Designing a nanobody against a HigB family toxin

An isoleucine on a beta strand sits at the center of this binding site, where the starting nanobody meets both its side chain and its backbone. It belongs to the target, a HigB family toxin from a bacterial type II toxin-antitoxin system. All structures and outcomes here are computed, and no binding was measured.

Target sequence: MHWYRTLKSAQVGSFAELRALFPSADQVGSLTVFNIGGNTARLIAAVHYNRQKVYIRAVLTHAEYDKGAWKE

Starting binder sequence: EVQLVESGGGLVQAGGFLRLSCELRGSKLSDNNIAWFRQAPGKEREFVAGMFNLEVYMEFVKGRFTISRDNAKSTVYLQMSSLKPEDTAIYFCARMPRPGISISASDAEYWGRGTQVTVSS

Folding the sequences together gives this model.
Amino acid sequence: MHWYRTLKSAQVGSFAELRALFPSADQVGSLTVFNIGGNTARLIAAVHYNRQKVYIRAVLTHAEYDKGAWKE
Amino acid sequence: EVQLVESGGGLVQAGGFLRLSCELRGSKLSDNNIAWFRQAPGKEREFVAGMFNLEVYMEFVKGRFTISRDNAKSTVYLQMSSLKPEDTAIYFCARMPRPGISISASDAEYWGRGTQVTVSS
Repeated sequence: MHWYRTLKSAQVGSFAELRALFPSADQVGSLTVFNIGGNTARLIAAVHYNRQKVYIRAVLTHAEYDKGAWKE
Repeated sequence: EVQLVESGGGLVQAGGFLRLSCELRGSKLSDNNIAWFRQAPGKEREFVAGMFNLEVYMEFVKGRFTISRDNAKSTVYLQMSSLKPEDTAIYFCARMPRPGISISASDAEYWGRGTQVTVSS
């Protein structure tokens, strides 16, 4: 299932609704973490449900993600 | 055949504004994912913003750049404000794959020729 296609076809108003479509998505504070590339990378984004905008902070390797610098 | 034509680049002072245009020829704009990338000297092309039926931005342009479209003119715009010298680059528009979202330059199907943006201090 494509990340874009899922968001397009079912307007997502909350993290709970997002998680129903992307079960491996995780919310960390105001940020949403997606597994991409067959679980080889993490896409870190702020998702603004009311305006349907996405701000991508980073795409990280698993090792970079585990260091936690993206939280800052 | 599909063509992407960028315009609107130029020289501006820091804090200034530019609006880049990307005209899509040969296809209906609403059927296409169009994104802006930029390439500074000696660096790789990097994703800036894309129109994927929703607006996707890199965080480093949040509050400064806005992507929009005009289907009647078959054009995607990048409105740039609060420009910084580090925004200096050649800006390219690209057609990105459908369905889904990709921010990788290697996934681009077509590129425009680019338009230079130079921000002086």

Residues are numbered sequentially along each chain, not by an antibody scheme. At the start, the binder's CDR2 loop runs alongside the target strand, with binder E55, Y57 and E59 making backbone hydrogen bonds to target V54 and I56. Each step mutates the best design so far.

What does V56I in CDR2 do? Predicted binding stays about the same. Binder V56 rests against target I56, and the isoleucine also reaches target V54 as the pose shifts. One extra carbon apparently adds too little to matter, so the starting design stays.

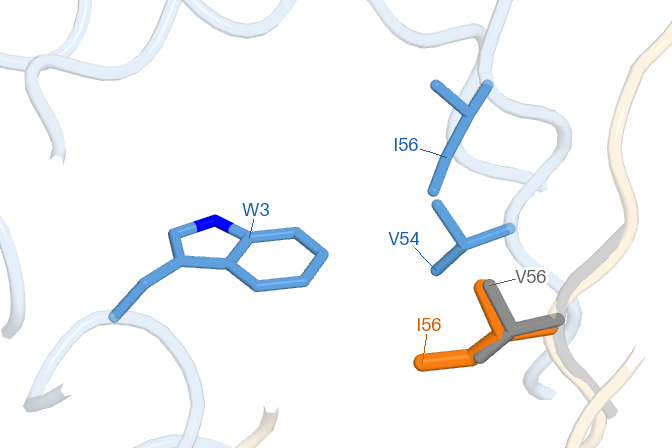
Binder V56I, with the old side chain in gray, the new one in orange, and target W3, V54 and I56 in blue. In every panel, a dashed line is a polar contact in that particular model; some don't hold up in repeat predictions, and the text doesn't count them.

How does L54F in CDR2 fare? It is predicted to bind better. The leucine touches only target Q52 and V54, while the phenylalanine adds target V12, V47 and K53. Binder V56 also gains contact with target V54. The larger ring probably covers a valine-rich patch that leucine cannot span. L54F is carried forward.

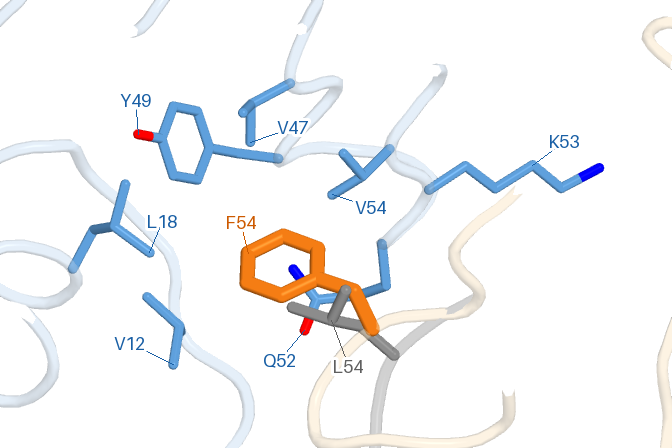
Binder L54F near target V12, V47, Q52, K53 and V54, with the old binder laid onto the new pose.

What follows from F54G, E55T and V56N in CDR2, together with R98L in CDR3? The modelled interaction gets much weaker, and the binder has no reliable placement. Glycine removes the ring from the valine patch, and asparagine brings a polar group to target V54 and I56. Either could hurt, but their effects cannot be separated. None of these mutations is kept.

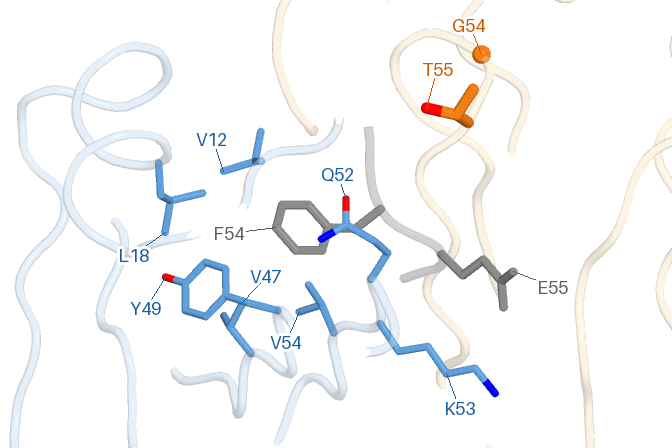
Binder F54G and E55T, laid onto the earlier design's pose, near target V12, V47, Q52, K53 and V54.

What about R98L alone? It is computed to be roughly neutral and is not kept. Binder R98 only grazes target Y4, whereas the leucine lies against target K8. This suggests that the previous step's loss comes mainly from its CDR2 mutations.

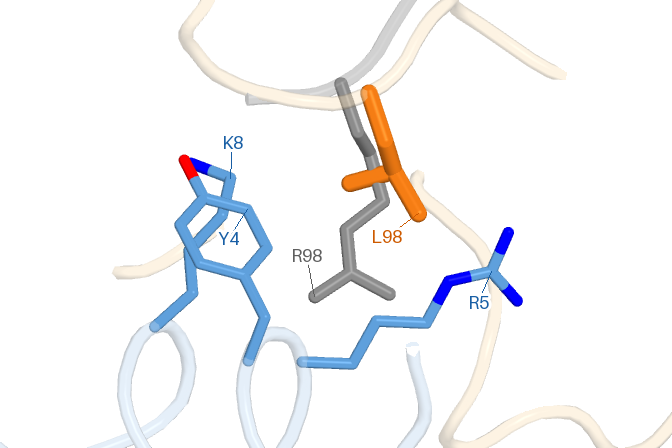
Binder R98L beside target Y4, R5 and K8.

How does the binder respond to F54V? It is predicted to bind worse. The pose shifts, and the short valine keeps only target Q52, losing target V12, V47, K53 and V54. Being hydrophobic seems insufficient without the reach to cover the patch, so binder F54 stays.

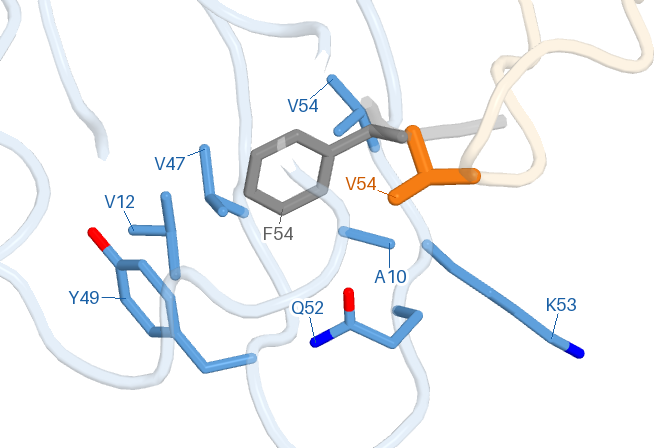
Binder F54V with target V12, V47, Q52, K53 and V54.

What is the effect of R98K in CDR3? The modelled interaction is essentially unchanged. Lysine preserves the positive charge but trades a marginal touch on target Y4 for no lasting contact. As with leucine, the position appears to contribute little, and arginine remains.

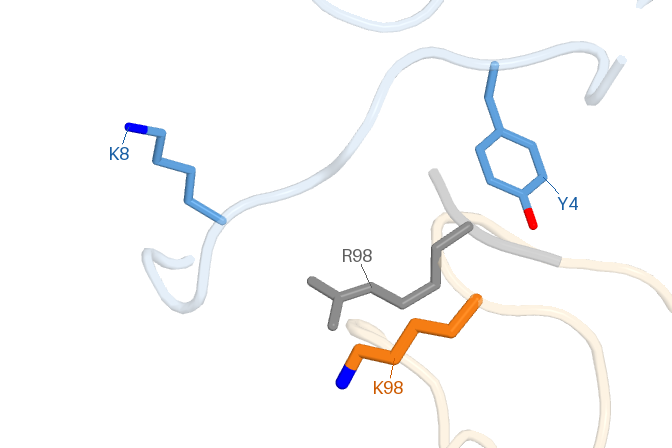
Binder R98K near target Y4 and K8.

What happens with Y57N in CDR2? The mutation is computed to be strongly unfavorable and is dropped. Binder Y57 lies against target Y55 while its backbone hydrogen bonds to target V54 and I56; with asparagine, no dependable pose emerges. Asparagine has the same backbone groups, so the tyrosine side chain probably helps hold the paired strands in place.

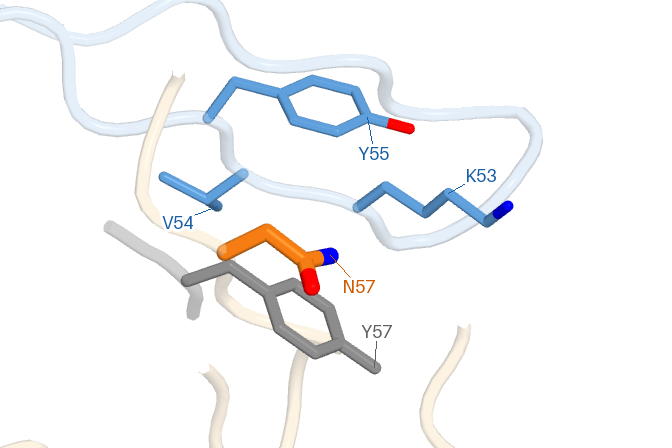
Binder Y57N opposite target K53, V54 and Y55.

How do F54Y, E55Q and Y57N in CDR2 combine with I101L in CDR3? This variant is predicted to bind far worse and is set aside. Its position on the target is too uncertain to assign contacts. Y57N causes a large loss alone and could account for this one, leaving the other mutations unjudged.

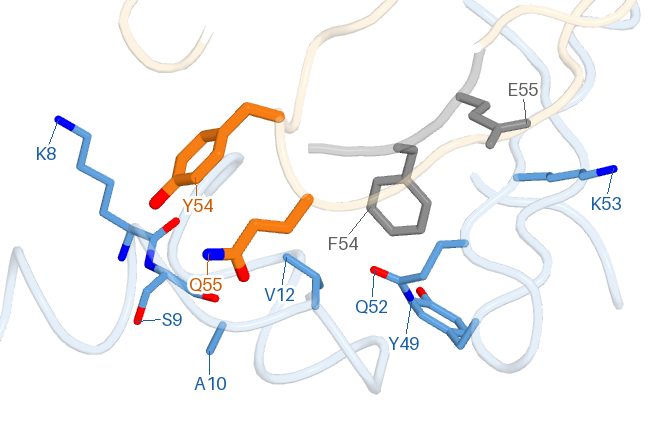
Binder F54Y and E55Q, laid onto the earlier design's pose, near target V12, Y49, Q52 and K53.

Where does Y57E lead? The modelled interaction becomes far weaker, with no trustworthy pose. Glutamate is flexible and charged, and it lacks the flat face that tyrosine offers target Y55. Losing that face is a plausible cause, as with asparagine. Binder Y57 is retained.

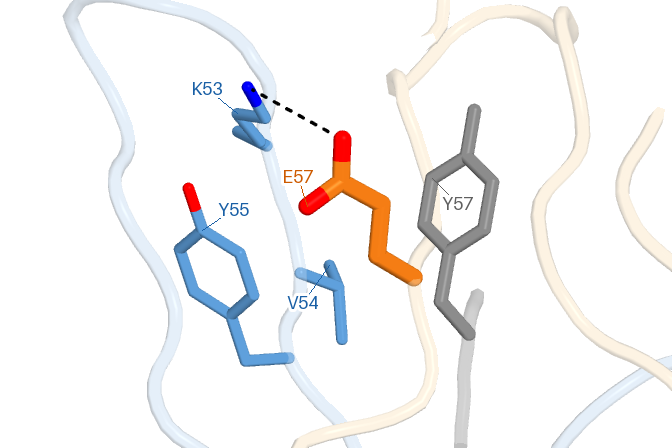
Binder Y57E with target K53, V54 and Y55.

What comes of V56I and Y57V in CDR2, plus I101L and I103Y in CDR3? The set is computed to be highly unfavorable and is discarded. No convincing complex forms. V56I is neutral alone, so suspicion falls on removing the tyrosine from target Y55, although enlarging binder I103 beside target I56 could also contribute.

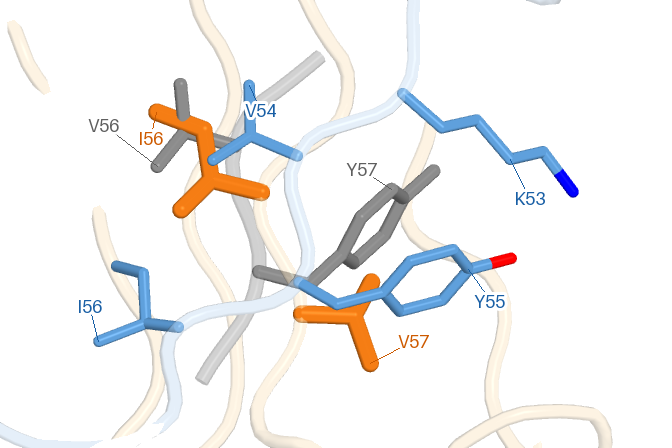
Binder Y57V and V56I alongside target K53, V54, Y55 and I56.

How does M58F in CDR2 compare with the best design so far? It is predicted to bind worse, so methionine stays. Both side chains touch target I56, and the variant even gains a hydrogen bond from binder N53 to the backbone of target A10. The contacts do not explain this loss.

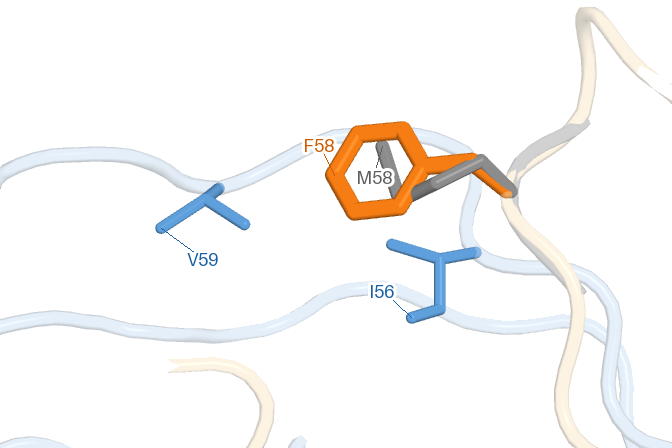
Binder M58F near target I56 and V59.

What does Y57R do? Predicted binding is much worse, and the mutation is rejected. The tyrosine's packing and backbone pairing give way to an uncertain pose. Neutral, negative and positive polar replacements all fare badly, which suggests that the tyrosine's shape matters more than any charge.

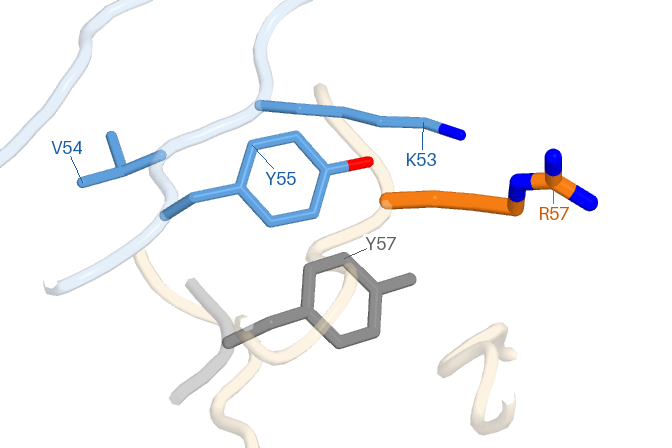
Binder Y57R, laid onto the earlier design's pose, beside target K53, V54 and Y55.

What is the result of V56W in CDR2? The modelled interaction gets stronger. Valine touches target V54 and I56, and tryptophan keeps both while extending to target F34 and L43. The pose shifts, and binder N53 meets target L21. The broad indole ring probably buries hydrophobic surface beyond the reach of valine or isoleucine. V56W joins L54F in the best design so far.

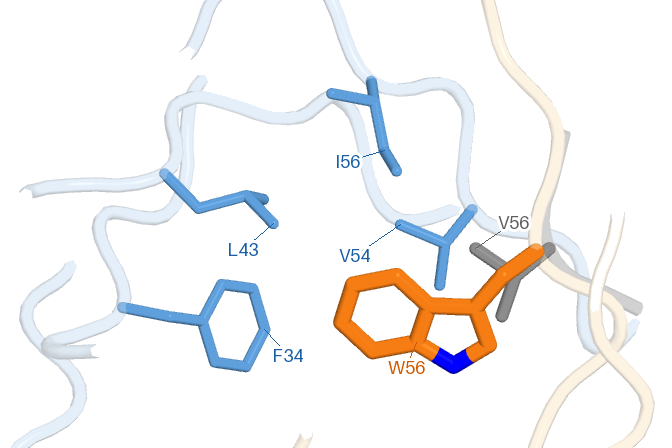
Binder V56W among target F34, L43, V54 and I56.

How does F54Q fare in this background? It is computed to be unfavorable. Binder F54 now contacts target V12, L18, V47, Y49, Q52, K53 and V54. Glutamine packs only against target Q52, though it hydrogen bonds to that residue and to the backbone of target A10. The pose moves, and binder N53 leaves target L21. The new bonds apparently cannot repay the lost nonpolar packing, so phenylalanine stays.

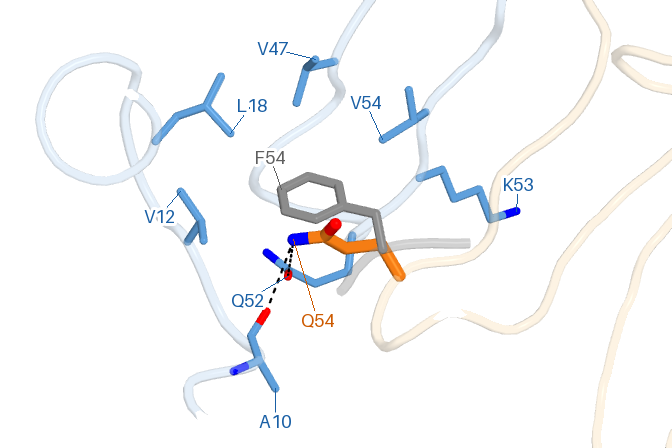
Binder F54Q with target A10, V12, L18, V47, Q52 and V54.

What happens when N53G and E59D in CDR2 accompany P99H and E109D in CDR3? The variant is predicted to bind better, and all four mutations are carried forward. Binder D59 keeps the backbone hydrogen bond to target I56 and adds packing against target I56 and R57, where its negative charge may suit the arginine. Binder G53 gives up target L21, while binder positions 99 and 109 have no stable contact before or after. The pose shifts, and binder I101 gains target F34 and I36. The benefit may come partly from this repositioning, but no single mutation can be credited.

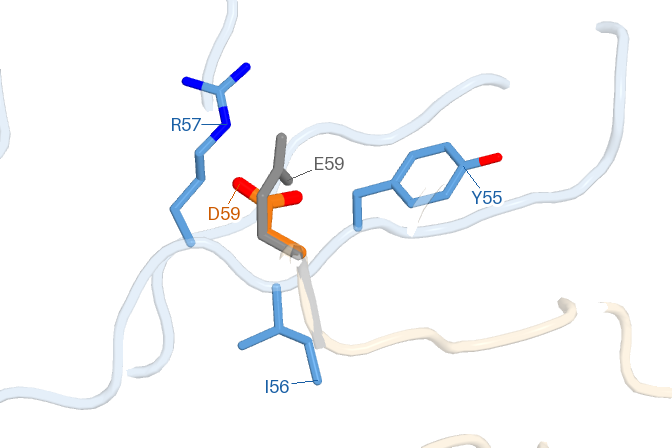
Binder E59D beside target Y55, I56 and R57.

What do F54L, Y57R and M58I in CDR2 do alongside I101V in CDR3? The modelled interaction weakens sharply, no pose is credible, and the set is dropped. Y57R is very costly alone, and F54L reverses an earlier gain. Shortening binder I101, which now rests on target F22, F34 and I36, may add to the loss, but this step does not isolate it.

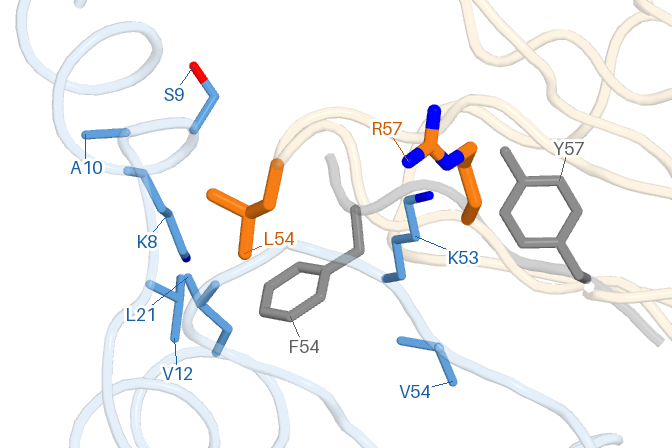
Binder F54L and Y57R, laid onto the earlier design's pose, near target V12, L21, K53 and V54.

How do F54Y, Y57F and D59I in CDR2 fare with G100Q in CDR3? Together they are computed to be very unfavorable and are not kept. The binder cannot be placed with confidence, even though positions 54 and 57 remain aromatic. Possible causes include a new hydroxyl at the valine patch, a missing one near target Y55, lost charge beside target R57, and added bulk where binder G100 skims target F22. The result cannot distinguish among them.

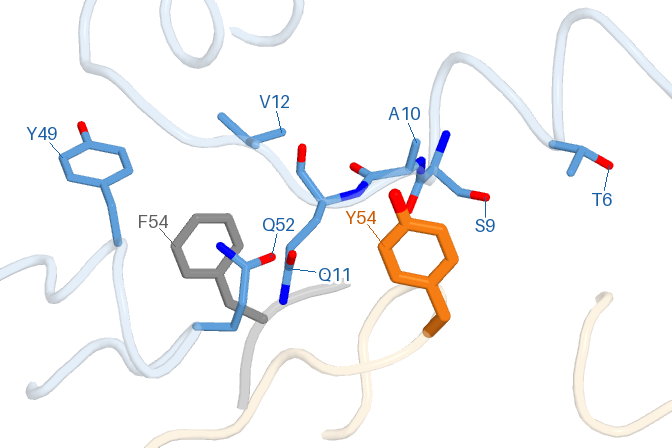
Binder F54Y, laid onto the earlier design's pose, near target A10, V12, Y49 and Q52.

The best design overall carries N53G, L54F, V56W, E59D, P99H and E109D. It is predicted to bind far better than the start, although confidence in its modelled interface is only moderate.

Final binder sequence: EVQLVESGGGLVQAGGFLRLSCELRGSKLSDNNIAWFRQAPGKEREFVAGMFGFEWYMDFVKGRFTISRDNAKSTVYLQMSSLKPEDTAIYFCARMPRHGISISASDADYWGRGTQVTVSS

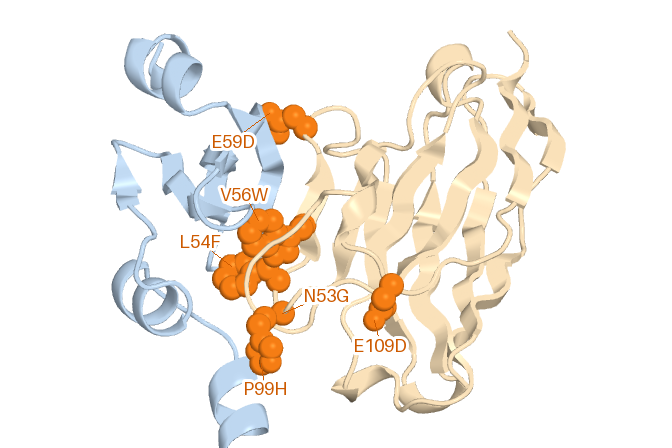
The whole final complex, with the target in pale blue, the binder in pale orange, and side chains that differ from the start as orange spheres.

Against this target, the predictions favor a CDR2 whose backbone, at positions 55, 57 and 59, pairs with target Q52, V54 and I56, supported by large aromatic side chains. They favor phenylalanine at binder position 54 to cover target V12 and V47, tryptophan at binder 56 to reach target F34 and L43, and tyrosine at binder 57 against target Y55. Methionine is preferred to phenylalanine at binder 58. Binder I101 and I103 extend the hydrophobic contact from CDR3, though neither is tested alone, and binder D59 is supported only as part of a group. Binder position 98 tolerates both replacements tried. The changes to avoid, according to the predictions, are smaller or polar side chains at binder 54 and, above all, polar or charged replacements for binder Y57.